# Substitutions in a nanobody against a phage protein

The target is a phage protein, possibly a single domain of it. The binding site spans helices, short strands and loops, mixing charged side chains with hydrophobic patches.

Target sequence: MTQAERIREYYREHPAASYDEVAEVVGTTNSNVRANLAKDIKAGRCVRLEDKSYDYSPYYNHTQALTELVDWKNDNRREWVDMLTRAAEKETDSNVMRLLIKEANKLMKEVTK

Starting nanobody: EVQLVESGGGVVQPGGSLRLSCAASGFTLPPPSTYWYRQAAGIERELIARIELDGRTDYVDSVKGRFTISRDNSENTMYLQMNSLRAEDTGLYYCAAIGFMLGGLHYIQYWGQGTLVTVSS

Modelled complex:
Amino acid sequence: MTQAERIREYYREHPAASYDEVAEVVGTTNSNVRANLAKDIKAGRCVRLEDKSYDYSPYYNHTQALTELVDWKNDNRREWVDMLTRAAEKETDSNVMRLLIKEANKLMKEVTK
Amino acid sequence: EVQLVESGGGVVQPGGSLRLSCAASGFTLPPPSTYWYRQAAGIERELIARIELDGRTDYVDSVKGRFTISRDNSENTMYLQMNSLRAEDTGLYYCAAIGFMLGGLHYIQYWGQGTLVTVSS
Repeated sequence: MTQAERIREYYREHPAASYDEVAEVVGTTNSNVRANLAKDIKAGRCVRLEDKSYDYSPYYNHTQALTELVDWKNDNRREWVDMLTRAAEKETDSNVMRLLIKEANKLMKEVTK
Repeated sequence: EVQLVESGGGVVQPGGSLRLSCAASGFTLPPPSTYWYRQAAGIERELIARIELDGRTDYVDSVKGRFTISRDNSENTMYLQMNSLRAEDTGLYYCAAIGFMLGGLHYIQYWGQGTLVTVSS
């Protein structure tokens, strides 16, 4: 089991544990615990609650659902790109056409990620 | 558009029971966690029970064995069965849940407005 997974498992059982407590139990530093939490929050695996505890339920309950949602978002962005492209093809105002193409390009960049 | 609406609060004698309900709407994905919090006068609200989408539950020690949290994912509803109520259980009870924000890949906590529970002799 990786160090990151040990941190997640500990917070699942002890959502309000201090960083020092987790660091001691896992065998790491306070700063490493905080870095792991920040990474996991940014990735949608964890959320810090109003009472300053940490909830890892997204990681344990939503991993497949999050993958599906990201795929769904990308599919919708592809559809929006198609719609904007079709609108630009029909547009006679060059300024409106350019804005439509700009928005389509912006969405296309998000899909490749 | 995300809404959490509590009901079932009221006045009850010590030793009595109440069942709180929380109706959820507007979530894109079922919340991975839902919660009950309570707030007594003059103190910060406290988490008392949590239930995850997979049915895992956690309680604070002061309510273990007396309160039961449950959820009906098909009805988007959460419940708190409160038995053996004590005067110190008096307070405003809040339903809460975490939900995924469509603009990004992150979760935030949403709150209901609360329902009042008064335990008095």

Every structure and effect on binding here comes from computation, not experiment. Each step modifies the baseline, the best design so far. Numbering is sequential along each chain, with no antibody scheme, and substituted residues are always the binder's.

## Step 1: Tyrosine in place of Gly103

Gly103, in CDR3, only grazes target Lys73. The tyrosine variant's predicted affinity comes out about even with the baseline, which stays. The ring merely brushes target Trp80, probably burying too little surface to matter.

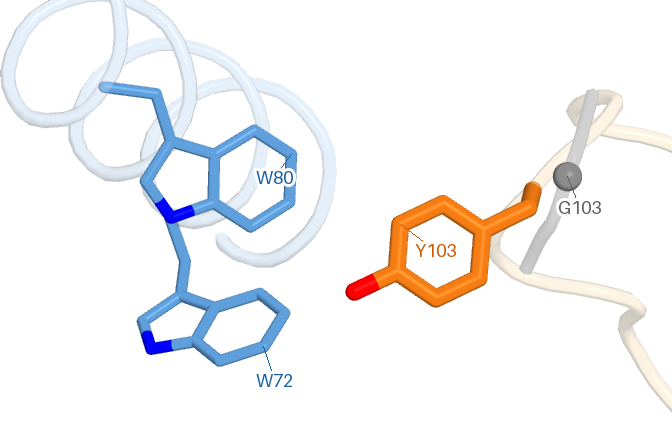
Tyrosine (orange) in place of Gly103 (gray), with target Trp72 and Trp80 (blue). Throughout, dashed lines are the polar contacts of just the one model drawn; the description keeps to bonds found in a majority of the models.

## Step 2: Proline in place of Leu29, aspartate in place of Pro32

In CDR1, Leu29 lies against target His62, Ala65 and Leu69, and Pro32 against target Ser57, Pro58 and His62. Following both substitutions, predicted binding is reduced. No reliable pose emerges. Lost nonpolar contact or altered loop shape could be responsible, and neither substitution can be singled out.

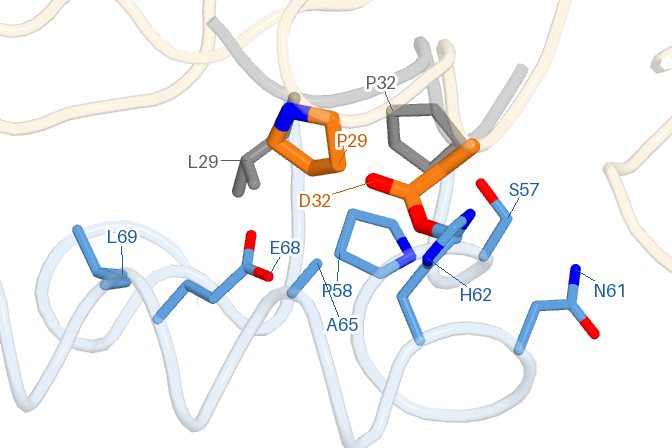
Proline and aspartate in place of Leu29 and Pro32, with target Ser57, Pro58, His62, Ala65 and Leu69.

## Step 3: Lysine in place of Glu52

Glu52, in CDR2, forms a salt bridge with target Arg12, hydrogen-bonds to target Asn61 and touches target Ser57, near the target's like-charged Asp55. I'd call lysine a heavy loser for predicted binding. The variant cannot be placed confidently; repulsion from target Arg12 is a plausible cause.

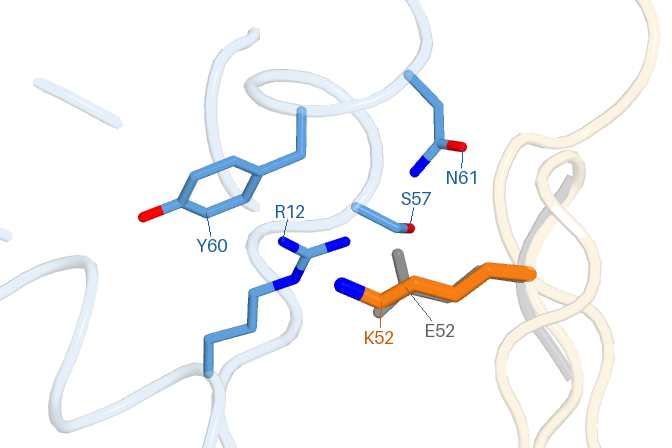
Lysine in place of Glu52, overlaid on the baseline pose, with target Arg12, Ser57, Tyr60 and Asn61.

## Step 4: Tryptophan in place of Arg56

CDR2's Arg56 pairs with target Glu13 and rests against the like-charged target Arg12, hydrogen-bonding to its backbone. Computationally, the tryptophan variant binds comparably to the baseline and is set aside. The ring keeps only the packing against target Arg12, so relieved repulsion may offset lost polar bonds.

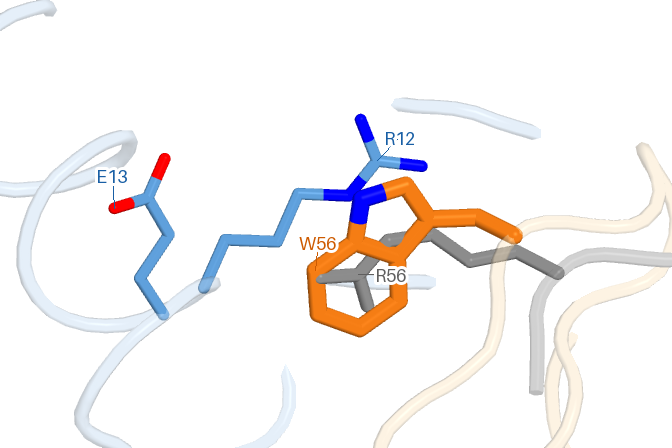
Tryptophan in place of Arg56, with target Arg12 and Glu13.

## Step 5: Methionine in place of Glu52

Glu52 still engages target Arg12, Ser57 and Asn61. The methionine variant's modelled affinity comes out roughly level, leaving the baseline unchanged. Methionine touches only target Ser57. The salt bridge thus looks dispensable, suggesting that lysine's problem is its positive charge.

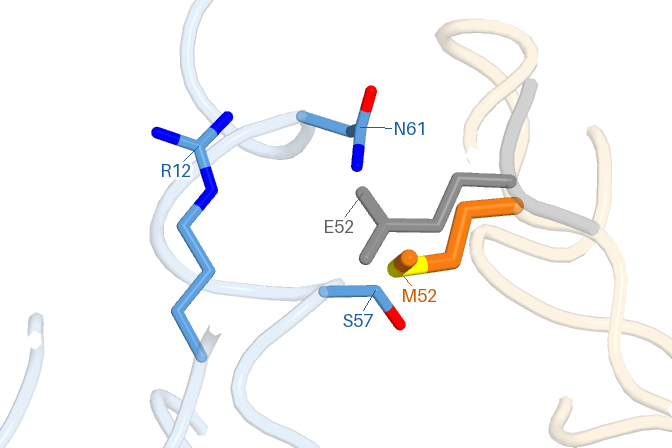
Methionine in place of Glu52, with target Arg12, Ser57 and Asn61.

## Step 6: Tyrosine in place of Asp58

Asp58, in CDR2, makes no lasting contact with the target. With tyrosine there, predicted binding is enhanced, and this becomes the baseline. The ring settles against target Pro15, while binder Tyr37 and Arg50 gain hydrogen bonds to the target's Asp51 and Arg12 backbone, respectively. Aromatic rings pair well with proline, which probably contributes.

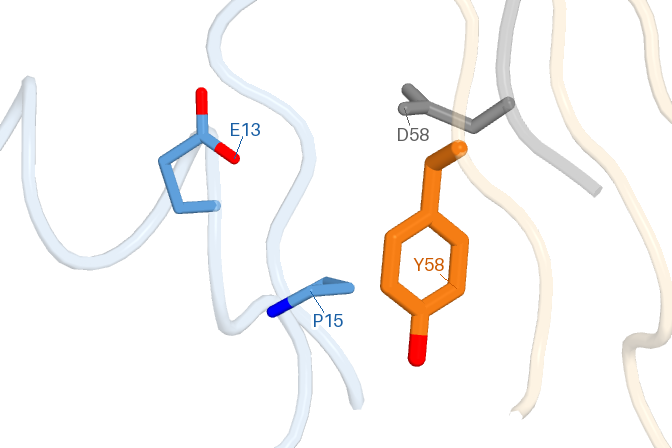
Tyrosine in place of Asp58, with target Glu13 and Pro15.

## Step 7: Tyrosine in place of Phe100

Phe100, in CDR3, leans on target Leu66. I'd call tyrosine neutral for predicted binding, so phenylalanine stays. The new ring meets target Leu69 instead, apparently trading one hydrophobic contact for a similar one.

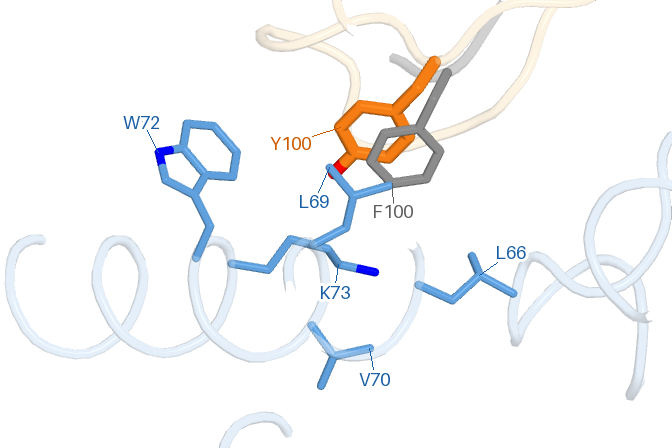
Tyrosine in place of Phe100, with target Leu66, Leu69 and their neighbours.

## Step 8: Glutamine in place of Leu102

In this baseline, CDR3's Leu102 touches target Leu69 and Lys73. Computationally, the glutamine variant binds about as well and is not kept. Glutamine finds no stable partner, and binder Phe100 and Tyr107 leave target Leu66, suggesting that this hydrophobic patch contributes little.

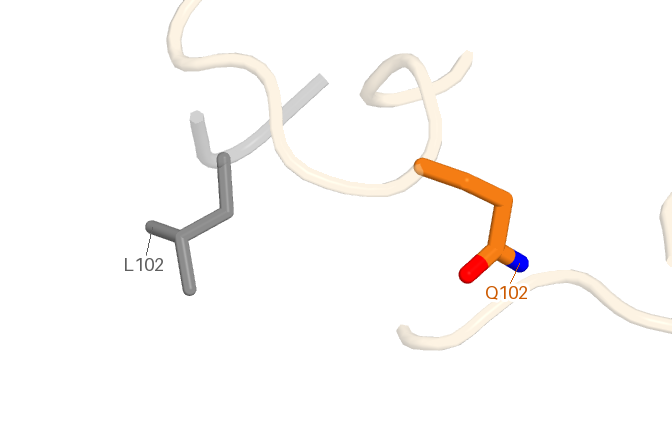
Glutamine in place of Leu102, with the earlier binder overlaid on the new pose.

## Step 9: Alanine in place of Arg50

Arg50, in CDR2, hydrogen-bonds to the backbone of target Arg12. The alanine variant's predicted affinity comes out behind the baseline. That contact disappears, as does the bond from binder Ser33 to target Ser57. Arginine's long reach may help hold neighbouring contacts in position.

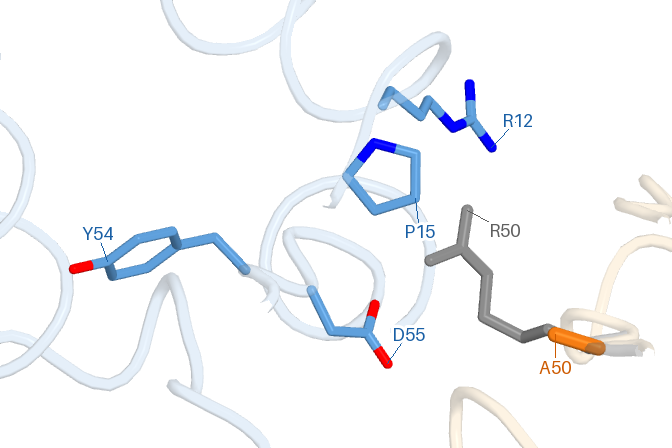
Alanine in place of Arg50, with target Arg12, Pro15, Tyr54 and Asp55.

## Step 10: Arginine in place of Ser33, valine in place of Ile98

CDR1's Ser33 hydrogen-bonds to target Asp55 and Ser57, while CDR3's Ile98 sits against target Val47 and Pro58. Following both substitutions, predicted binding is sharply reduced. There is no trustworthy pose. Arginine might crowd the interface or valine leave a gap, but this pair cannot separate those effects.

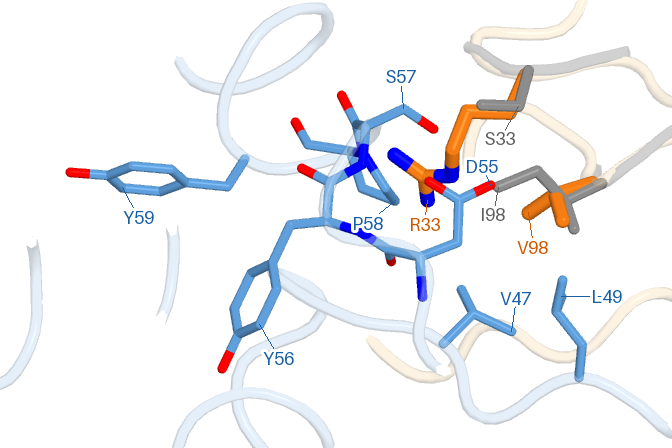
Arginine and valine in place of Ser33 and Ile98, overlaid on the baseline pose, with target Val47, Asp55, Ser57 and Pro58.

## Step 11: Arginine in place of Ser33

Now only Ser33, the partner of target Asp55 and Ser57, changes. I'd call arginine a major loser for modelled binding. Again the pose is uncertain. Arginine alone suffices for a large loss, probably because its bulk cannot fit, even beside an attractive negative charge.

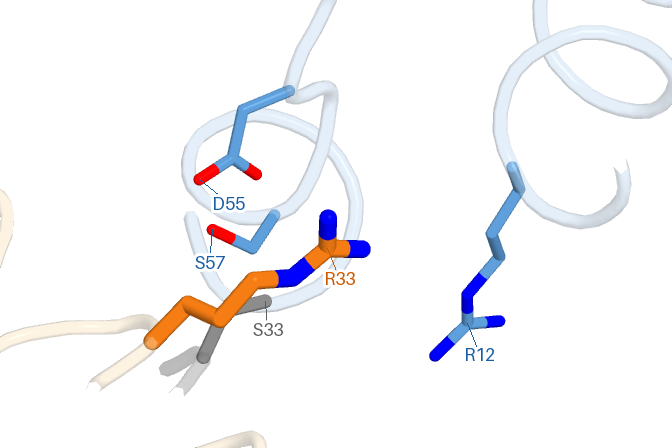
Arginine in place of Ser33, with target Arg12, Asp55 and Ser57.

## Step 12: Arginine in place of Tyr35

Tyr35, in CDR1, contacts target Leu49 and hydrogen-bonds to target Asp55. Computationally, the arginine variant binds less well than the baseline. Arginine touches both partners and forms a salt bridge with the aspartate, but binder Tyr37 loses target Asp51, and binder Ile98 loses target Pro58. The charge pair apparently cannot repay the disruption nearby.

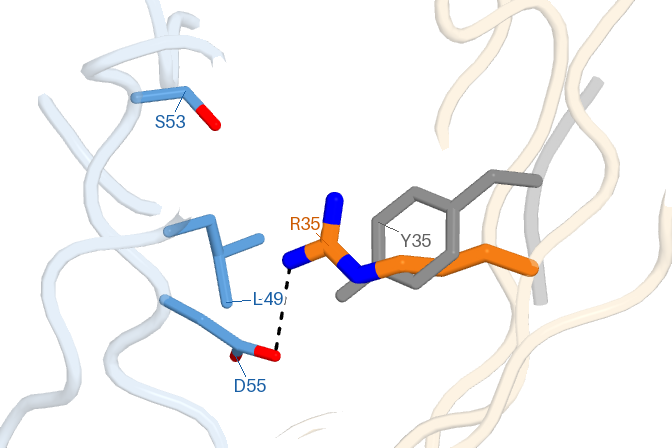
Arginine in place of Tyr35, with target Leu49, Ser53 and Asp55.

## Step 13: Phenylalanine in place of Arg56

Arg56 still pairs with target Glu13 while pressing against the positive target Arg12. The phenylalanine variant's predicted affinity comes out ahead, making it the baseline. The ring lies against both residues, plausibly preserving contact without repulsion. Tryptophan also removes the charge, yet brings no gain in step 4, so ring size or the changed baseline may matter.

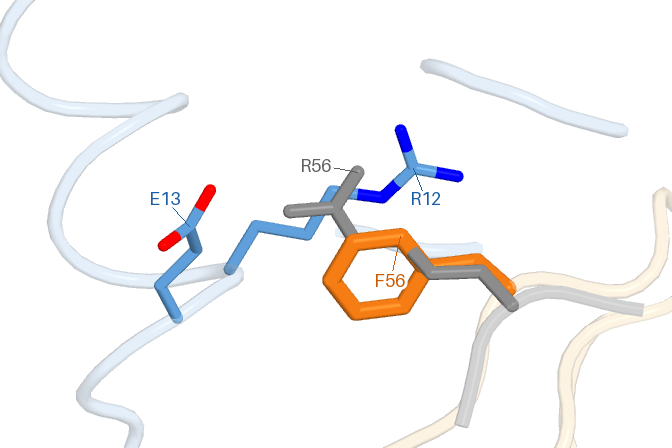
Phenylalanine in place of Arg56, with target Arg12 and Glu13.

## Step 14: Histidine in place of Pro32, tryptophan in place of Phe56

Pro32 nestles against target Ser57, Pro58 and His62, and Phe56 against target Arg12 and Glu13. Following both substitutions, predicted binding is greatly reduced. The pose shifts: tryptophan keeps both partners, histidine retains only target Pro58, and binder Leu29, Pro30 and Tyr107 lose contacts with target His62. This points toward histidine, although it is not tested alone.

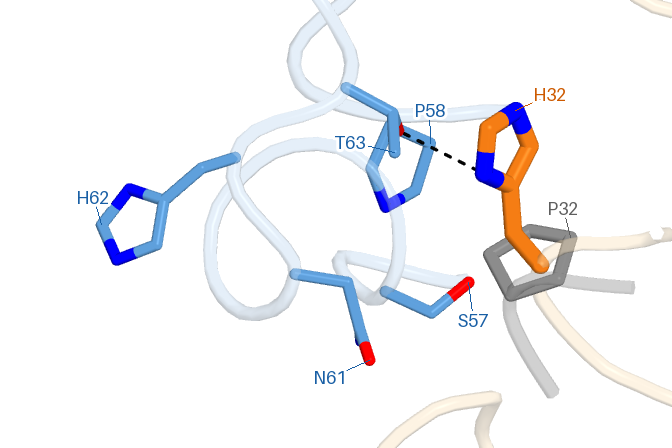
Histidine in place of Pro32, with target Ser57, Pro58, His62 and their neighbours.

## Step 15: Tyrosine in place of Leu53, leucine in place of Ile98

CDR2's Leu53 meets target Asn61 through packing and a backbone hydrogen bond; Ile98 touches target Val47 and Pro58. I'd call this pair a winner for predicted binding, and both enter the baseline. The new residues keep the same partners, while binder Leu29 loses target His62. These contacts do not explain the gain, and neither substitution can claim it alone.

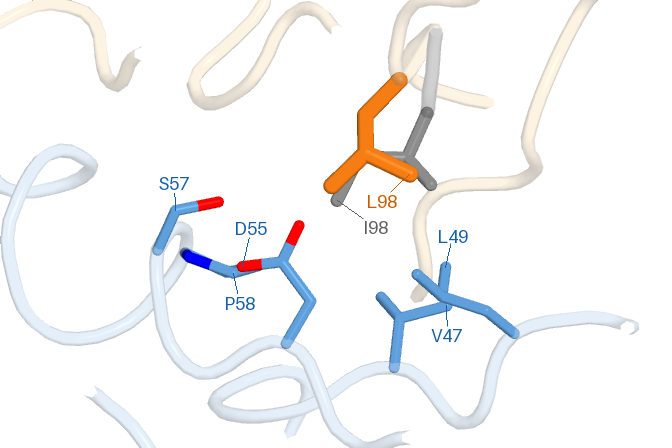
Leucine in place of Ile98, with target Val47, Pro58 and their neighbours.

## Step 16: Aspartate in place of Ser33, isoleucine in place of Phe56

Ser33 bonds to target Asp55 and Ser57, and Phe56 now rests only on target Arg12. Computationally, the double variant binds far less well than the baseline. No dependable pose results. Repulsion between the new aspartate and target Asp55 is plausible, though isoleucine may contribute.

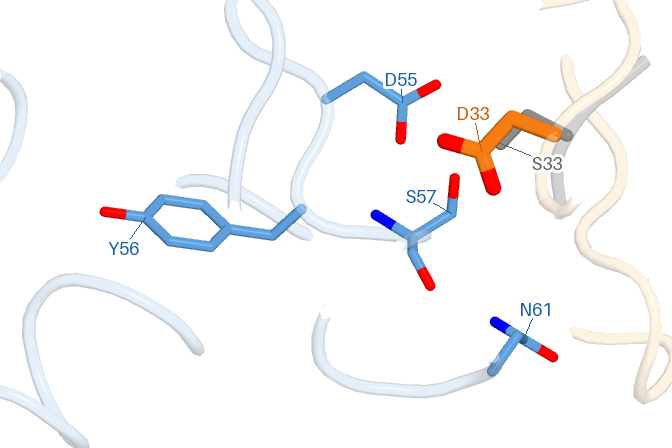
Aspartate in place of Ser33, overlaid on the baseline pose, with target Asp55, Tyr56, Ser57 and Asn61.

## Step 17: Arginine in place of His106

His106, in CDR3, has no consistent partner on the target. The arginine variant's predicted affinity comes out about even, and histidine stays. Arginine finds no partner either, which probably explains the indifference.

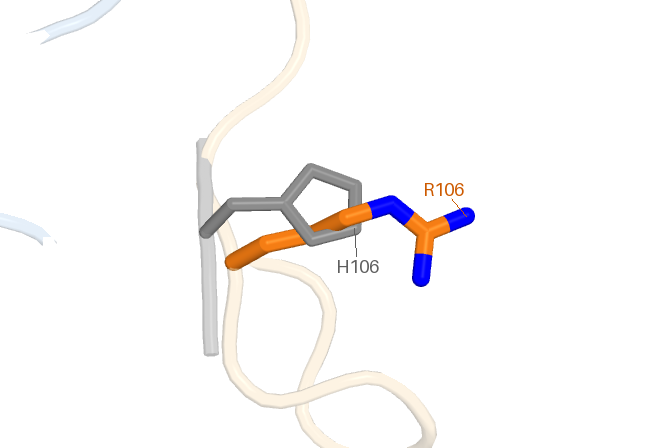
Arginine in place of His106, with no target residue near enough to show.

## Step 18: Threonine in place of Ser33

Ser33 supplies its hydrogen bonds to target Asp55 and Ser57. With threonine there, predicted binding is essentially unaltered, and serine stays. Threonine keeps both bonds and also presses against target Asp55, while some neighbouring contacts rearrange or drop away. A small hydroxyl-bearing side chain seems to be what fits.

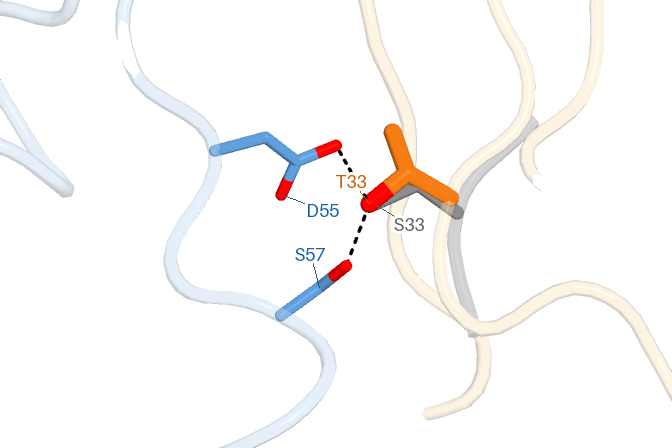
Threonine in place of Ser33, with target Asp55 and Ser57.

## Step 19: Isoleucine in place of Phe56

Here only Phe56, lying against target Arg12, changes. I'd call isoleucine a loser for predicted binding. It still touches that arginine, but a branched chain may cover the flat guanidinium group less well than a ring. The loss is smaller than in step 16, suggesting that aspartate adds harm there.

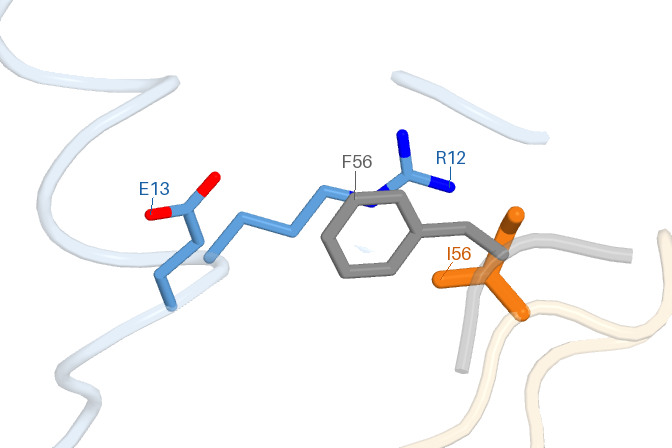
Isoleucine in place of Phe56, with target Arg12 and Glu13.

## What this target wants from a binder

The best design is the baseline from step 15, carrying Tyr53, Phe56, Tyr58 and Leu98. Its predicted binding is far better than the starting nanobody's, with moderate confidence in the modelled interface.

Final sequence: EVQLVESGGGVVQPGGSLRLSCAASGFTLPPPSTYWYRQAAGIERELIARIEYDGFTYYVDSVKGRFTISRDNSENTMYLQMNSLRAEDTGLYYCAALGFMLGGLHYIQYWGQGTLVTVSS

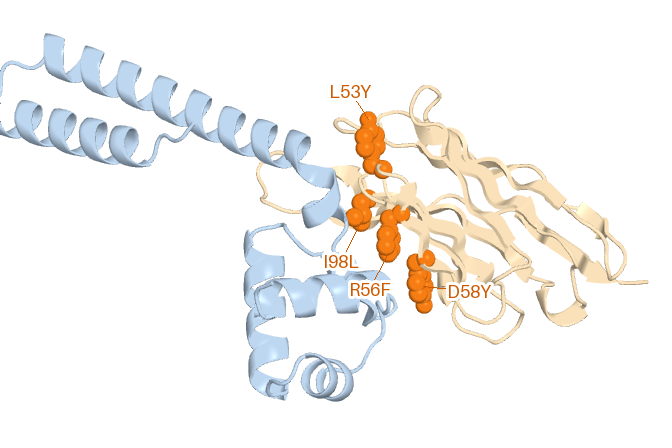
The final complex, with the target pale blue, the binder pale orange and the substituted side chains as orange spheres.

Around target Asp55, Ser57 and Pro58, the predictions favor a close fit: serine or threonine at binder position 33, tyrosine at 35 and probably proline at 32. Around target Arg12 and Pro15, they favor binder Arg50 for its backbone hydrogen bond, with aromatic packing from binder Phe56 and Tyr58. Binder Tyr53 and Leu98 are favored as a pair, meeting target Asn61 and the target's hydrophobic Val47 and Pro58.

The predictions argue against arginine at binder positions 33 and 35, lysine at 52, alanine at 50, isoleucine at 56 and probably aspartate at 33. The substitutions tried at binder positions 100, 102, 103 and 106 matter little. Overall, the predictions favor well-fitting side chains over salt bridges for their own sake.